The starting design is a 69-residue minibinder against a helix-turn-helix DNA-binding protein from Acidovorax.

Target: MTLMTLPQFRESLQAVLRSADLPALHGQMQALAQQLGFEHFVYALRVPENFTQSSILMVDGYPPGWTDHYMAQAHHAHDPVIRYCSRNILPVLWHEVPGGGPCPNARRVMGEAAEHGLRTGLSVPLHTPHGELGILSGTVSRTGRAAQADMAQVQAHAHLLATHVHEAMRRLAPMPLQPPALSPREQQVLRWAADGKTSWEISCLLHISERTANFHLHTVAQKLGVFSRQHAIARALLLGLIQPSPF

Starting design: MPRVRARLRLVALTDDYLELEVDLVADTGYSQTFYLLIKPPSRDRAANRARARRISRDLARIFAAELAQ

Co-folded model of the target and the binder:
Amino acid sequence: MTLMTLPQFRESLQAVLRSADLPALHGQMQALAQQLGFEHFVYALRVPENFTQSSILMVDGYPPGWTDHYMAQAHHAHDPVIRYCSRNILPVLWHEVPGGGPCPNARRVMGEAAEHGLRTGLSVPLHTPHGELGILSGTVSRTGRAAQADMAQVQAHAHLLATHVHEAMRRLAPMPLQPPALSPREQQVLRWAADGKTSWEISCLLHISERTANFHLHTVAQKLGVFSRQHAIARALLLGLIQPSPF
Amino acid sequence: MPRVRARLRLVALTDDYLELEVDLVADTGYSQTFYLLIKPPSRDRAANRARARRISRDLARIFAAELAQ
Repeated sequence: MTLMTLPQFRESLQAVLRSADLPALHGQMQALAQQLGFEHFVYALRVPENFTQSSILMVDGYPPGWTDHYMAQAHHAHDPVIRYCSRNILPVLWHEVPGGGPCPNARRVMGEAAEHGLRTGLSVPLHTPHGELGILSGTVSRTGRAAQADMAQVQAHAHLLATHVHEAMRRLAPMPLQPPALSPREQQVLRWAADGKTSWEISCLLHISERTANFHLHTVAQKLGVFSRQHAIARALLLGLIQPSPF
Repeated sequence: MPRVRARLRLVALTDDYLELEVDLVADTGYSQTFYLLIKPPSRDRAANRARARRISRDLARIFAAELAQ
């Protein structure tokens, strides 16, 4: 397989990014995946709302019947690729994934994937500031060292593809992906609260009254649909609404 | 055992893909929504609807089982 030139690849990435809807995104992903040498692909995106509520968006390019079987068997619970991608940022070749060895359930997931033609592949995790986990996977039915070398050769391309697909999916998502906006003052107050400061201490740090600090914390809790400071902090961190102070 | 209600919406069915929305809500307050664009569709429209219902039931069963643990 001949590797695409950077200008050619950049053009293909722009087509992905500019997709008009999810079906168009799928078509652009199909075309680019084929140019990278993948026979099959998937992009799955988990978007949290809070710790008990989330959405899963999936654009599926897998062979007939595999996705249905995967869901029917709850394979996500034992999929060693998902486990790796949940905890790591580097692309991974499937033959290098830990847990394909001694864990019988992980071996069953990979064995059943191979029966459906998903034999050699790579996956790219994306972790965003908004608590999102995206996983792009590309696969072929060939096996052996040549197939593994082909996957290794396109890891950087697959990583860039994953980022562009993610951005397109954020724009095209059928539901709002943005949590309620916090004002700059609400963010300041909540960051200090997350750092363990009392309302009195926050009032001193920000040169406001304790009543005003409490008002902001209450407003944040209401915006986030929770009723305690502890829950407001936890949800804001989950969704990336507060972060350590910038430079 | 938590009870899970599933709401299925068949968003689009074309020659090239089947687009589904499956909203799962447990009586415990947990929820999960799936937005799936999957391939290949059947040429038979009734078969695609049956597939979508099967997926919805499987996801609901799995969600309930996970919450029971």

The binder's third strand pairs with the target strand running from Ser54 to Asp60, while its helix lies across target Asp68, Met71, Ala72 and His76. All structures and outcomes here come from computer prediction, not from an assay.

## Mutant 1

Problem: Binder Ile38, on the pairing strand, rests against target Asp60. If I38Y were made, would the predicted grip loosen?

Solution: No, it stays about the same, and the starting design is kept. Tyrosine adds contact with target Pro64, but binder Pro40 leaves that residue, so gains and losses may cancel.

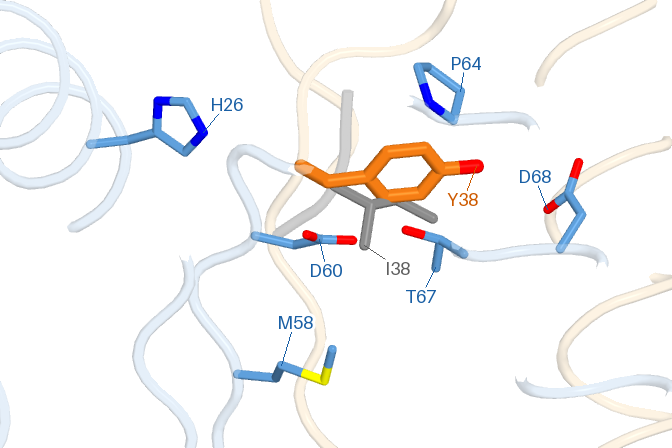
I38Y near target Asp60 and Pro64, with the old side chain gray, the new one orange and target residues blue. Only one of the repeated predictions is pictured each time, with dashes for its possible hydrogen bonds; the text goes by what most predictions agree on, which may be fewer bonds.

## Mutant 2

Problem: Binder Tyr35, mid-strand, touches target Ser55, Leu57, Pro174 and Met175, and loop residue Lys39 touches target His26. Does Y35T+K39Q help or harm predicted binding?

Solution: It harms it greatly, leaving no reliable pose. Threonine probably cannot cover the ring's largely nonpolar patch, though either edit could be responsible.

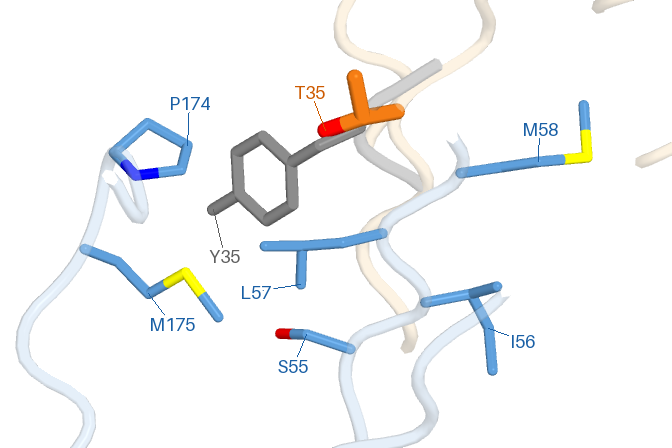
Y35T laid onto the earlier pose, near target Ser55, Leu57, Pro174 and Met175.

## Mutant 3

Problem: Binder Tyr30 meets target Thr52 at the strand's start, and helix residue Ile55 grazes target Asp68 and Met71. Briefly: Y30D+I55T and predicted binding?

Solution: It is severely impaired, and the placement becomes uncertain. Both edits substitute smaller, more polar side chains, which may cost packing, but their effects cannot be separated.

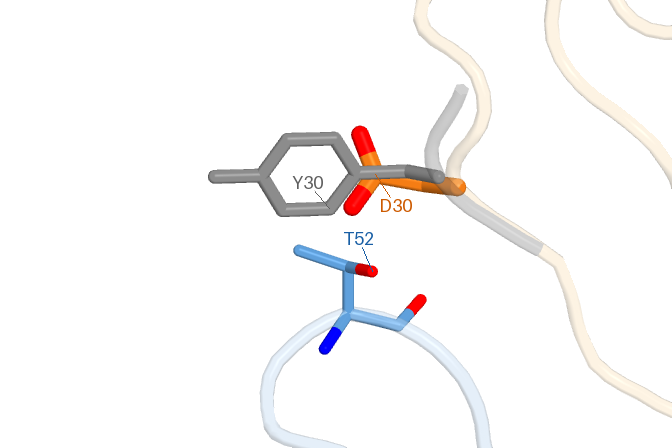
Y30D beside target Thr52.

## Mutant 4

Problem: Binder Lys39, just past the strand, leans on target His26. Would K39Y loosen the modelled grip?

Solution: Yes, and no dependable pose emerges. A rigid ring may fit this spot less easily than flexible lysine.

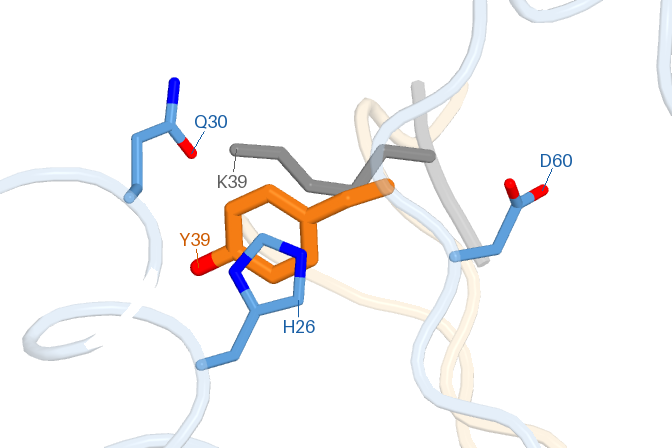
K39Y near target His26, Gln30 and Asp60.

## Mutant 5

Problem: Arg51, on the binder's helix, forms a salt bridge with target Asp68. Is R51K expected to help or harm binding?

Solution: It harms it, and the pose is no longer trustworthy. Lysine keeps the charge, so arginine's reach and broad hydrogen-bonding group probably matter too.

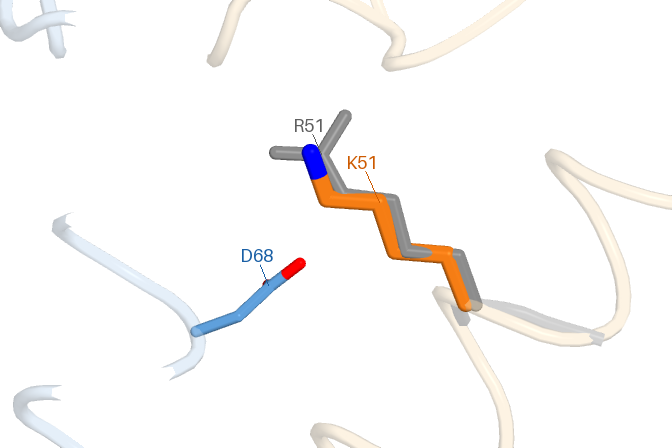
R51K beside target Asp68.

## Mutant 6

Problem: Binder strand residue Leu37 nestles against target Leu22, Pro23, His26 and Val59, while helix residue Leu59 touches target Met71. What does L37K+L59I do to computed binding?

Solution: It impairs it sharply, with no convincing pose. A charge in that mostly hydrophobic pocket is the likelier cause, although L59I may contribute.

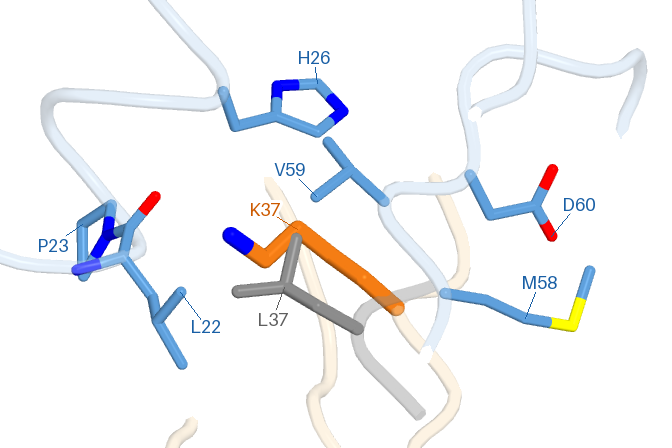
L37K near target Leu22, Pro23, His26 and Val59.

## Mutant 7

Problem: On the binder's strand, Tyr30 touches target Thr52 and Ile38 touches target Asp60. Would Y30F+I38F lose grip in the prediction?

Solution: No, the grip tightens, and this becomes the best design so far. Phe30 retains target Thr52, while Phe38 spreads across target Met58, Asp60 and Thr67. That wider packing may help, but tyrosine at 38 was neutral and neither edit is tested alone.

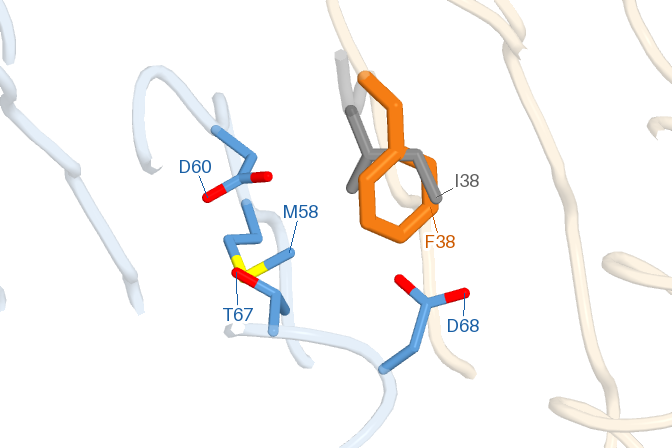
I38F near target Met58, Asp60, Thr67 and Asp68.

## Mutant 8

Problem: Binder Leu37 still sits against target Leu22, Pro23, His26 and Val59. Does L37W help or harm modelled binding?

Solution: It harms it, so Leu37 stays. Tryptophan reaches target Leu57, Met58 and Pro174 but leaves Pro23 and His26, and binder Lys39 also loses His26. Weaker contact with that target helix may outweigh the gains.

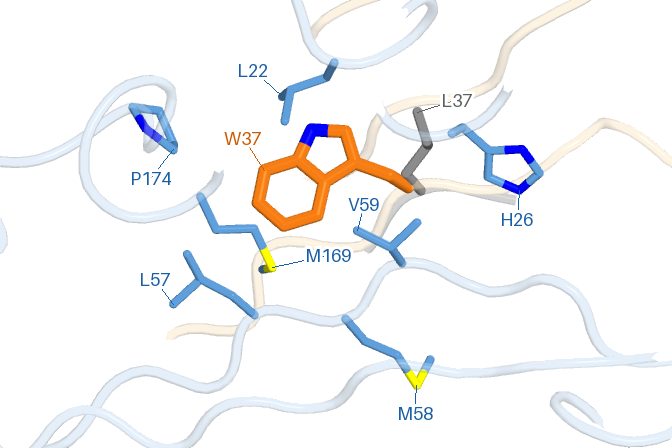
L37W near target Leu22, His26, Leu57, Met58 and Pro174.

## Mutant 9

Problem: Binder strand residue Leu36 lies against target Met58 and Met71. In short, how does L36Q affect predicted binding?

Solution: It improves it, and Gln36 joins Phe30 and Phe38 in the best design so far. Its amide hydrogen-bonds to target Asp60. Binder Leu13 and Thr14 now touch target Pro23, and binder Tyr17 hydrogen-bonds to target His26. These gains apparently outweigh the backbone bonds lost at binder Ser31.

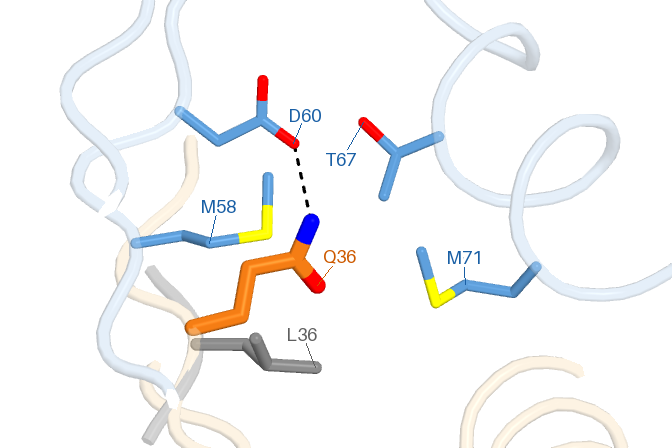
L36Q near target Met58, Asp60, Thr67 and Met71.

## Mutant 10

Problem: On the binder's helix, Arg51 pairs with target Asp68, and Arg61 hydrogen-bonds to the backbone of target Ala72. Would R51A+R61V loosen the computed grip?

Solution: Yes, greatly. Neither short replacement keeps a stable target contact, and binder Leu13, Thr14 and Tyr17 lose their recent gains. Removing both polar anchors probably unsettles the helix, though each edit's share is unknown.

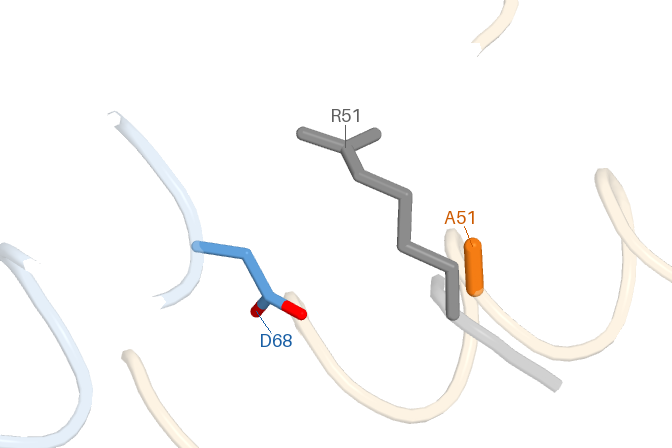
R51A beside target Asp68.

## Mutant 11

Problem: Binder helix residue Arg54 only brushes target Asp68. Does R54K help or harm predicted binding?

Solution: It harms it. Lysine skims target Ala72 instead, and the new contacts with target Pro23 and His26 again disappear. So faint a local contact does not readily explain that shift.

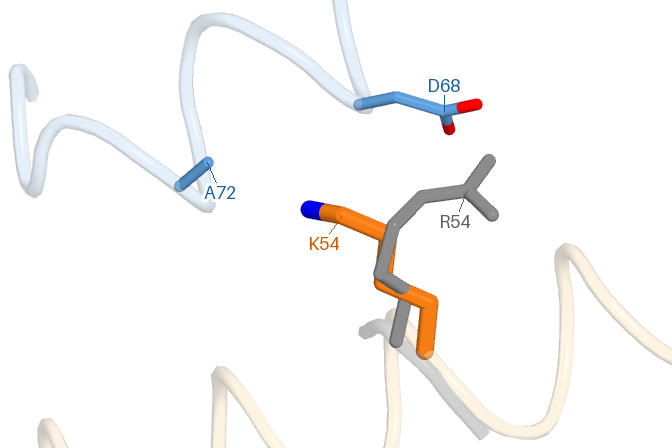
R54K near target Asp68 and Ala72.

## Mutant 12

Problem: Binder Arg51 bridges to target Asp68, and Ile62, further along the helix, touches target Ala74. Briefly: R51V+I62K and expected binding?

Solution: It is badly impaired, with no reliable placement. Valine cannot form the salt bridge, and lysine brings charge to a nonpolar contact. Either could account for the drop.

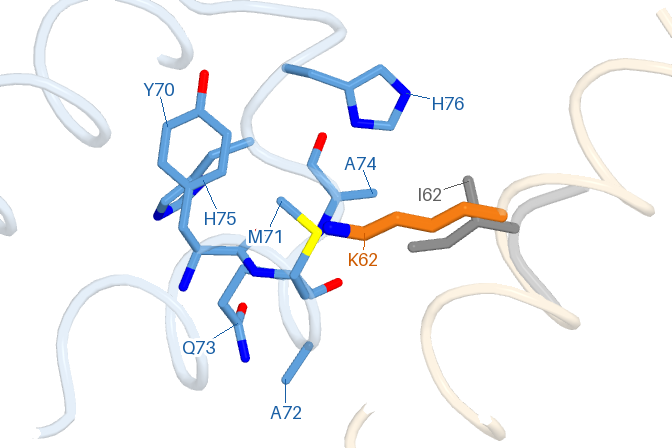
I62K laid onto the earlier pose, near target Met71, Ala74 and His76.

## Mutant 13

Problem: Binder strand residue Phe34 touches target Ile56 and Met58, and Tyr35 touches target Leu22, Leu57 and Pro174. If F34L+Y35I were made, would the predicted grip loosen?

Solution: Yes, by a wide margin. Leu34 trades target Met58 for Met71, while Ile35 keeps its backbone bonds but loses target Leu22. Smaller side chains probably fill this surface less well than rings, though neither edit is isolated.

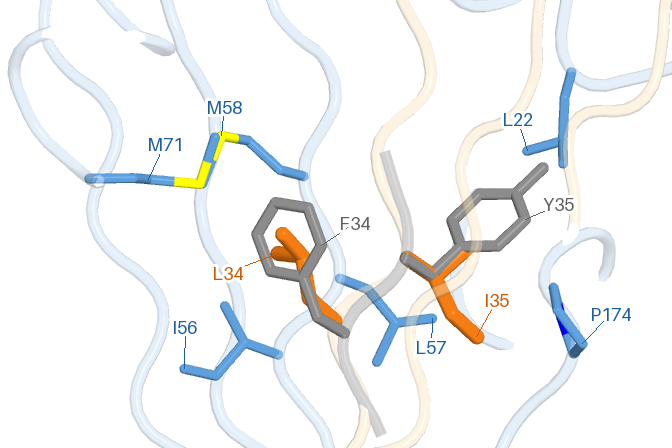
F34L and Y35I near target Leu22, Ile56, Leu57, Met58, Met71 and Pro174.

## Mutant 14

Problem: Binder Ser31, early in the strand, makes glancing contact with target Glu49. Does S31D help or harm computed binding?

Solution: It harms it severely, and the pose becomes doubtful. Repulsion between the new aspartate and that glutamate is a plausible cause.

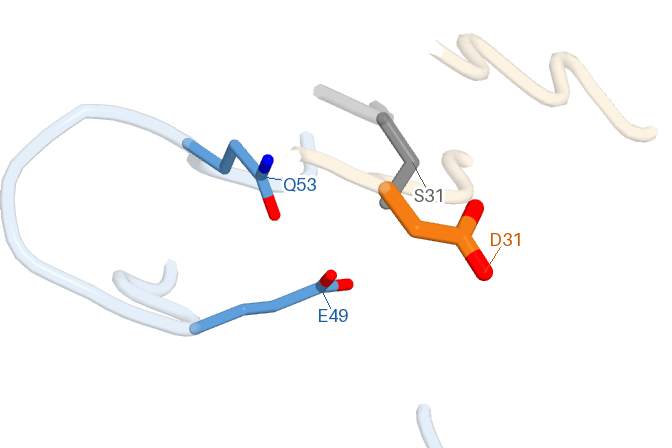
S31D laid onto the earlier pose, near target Glu49 and Gln53.

## Mutant 15

Problem: Binder Leu37, now next to Gln36, touches target Leu22, Pro23, His26 and Val59. What does L37W do to predicted binding here?

Solution: It improves it, and the edit is kept. Tryptophan packs against target Leu22, Leu57, Met58, Met169 and Pro174, and binder Ser31 regains its backbone bonds. This mutant differs from mutant 8 only by L36Q. Binder Leu13, Thr14 and Tyr17 now hold target Pro23 and His26, which may free the ring to turn elsewhere at little cost.

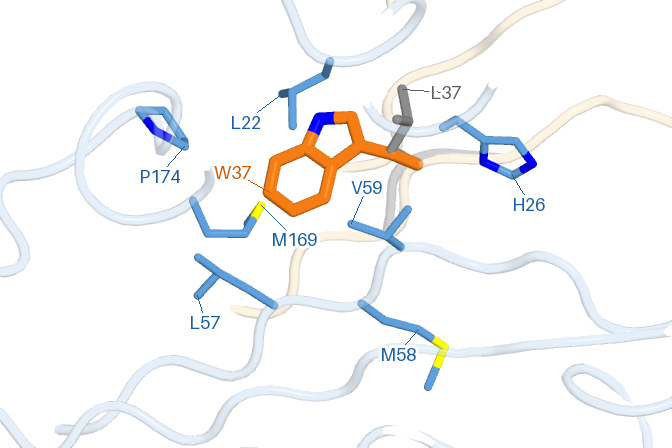
L37W near target Leu22, Leu57, Met58, Met169 and Pro174.

## The final design

The best design overall carries Y30F+L36Q+L37W+I38F. It has a confidently modelled interface and is predicted to bind far better than the start.

Final design: MPRVRARLRLVALTDDYLELEVDLVADTGFSQTFYQWFKPPSRDRAANRARARRISRDLARIFAAELAQ

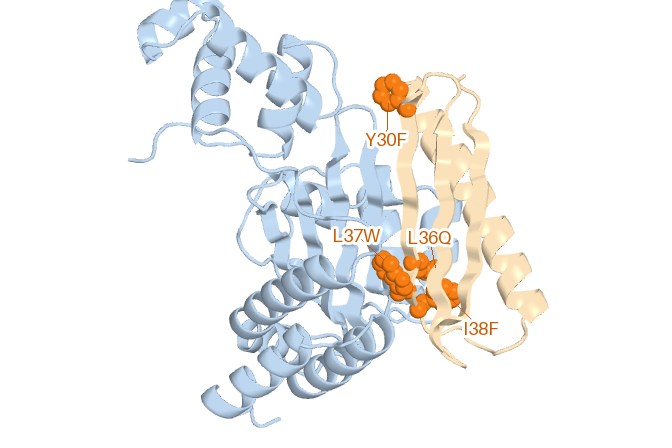
The final complex, with the target pale blue, the binder pale orange and the changed side chains as orange spheres.

## What the target wants

The predictions favor a binder strand whose residues 31, 33, 35 and 37 make backbone hydrogen bonds along target Thr52 to Asp60. Aromatic rings appear to suit binder positions 34 and 35, over target Ile56, Leu57 and Pro174, and glutamine at 36 gives target Asp60 a polar partner. Position 37 favors a hydrophobic side chain, with tryptophan preferred only alongside Gln36, when other binder residues cover target Pro23 and His26. Phenylalanines at 30 and 38 help as a pair, though Phe38 has no clear target contact in the final model.

On the binder's helix, the predictions favor Arg51 opposite target Asp68. The best design also keeps Arg61 at target Ala72, nonpolar residues at 55, 59 and 62 over target Met71, and Glu66 at target His76.

They disfavor aspartate at binder position 31, tyrosine at 39 and lysine in place of Arg51 or Arg54. On the weaker evidence of paired edits, they also argue against shrinking the strand's rings or putting charge at 30, 37 or 62.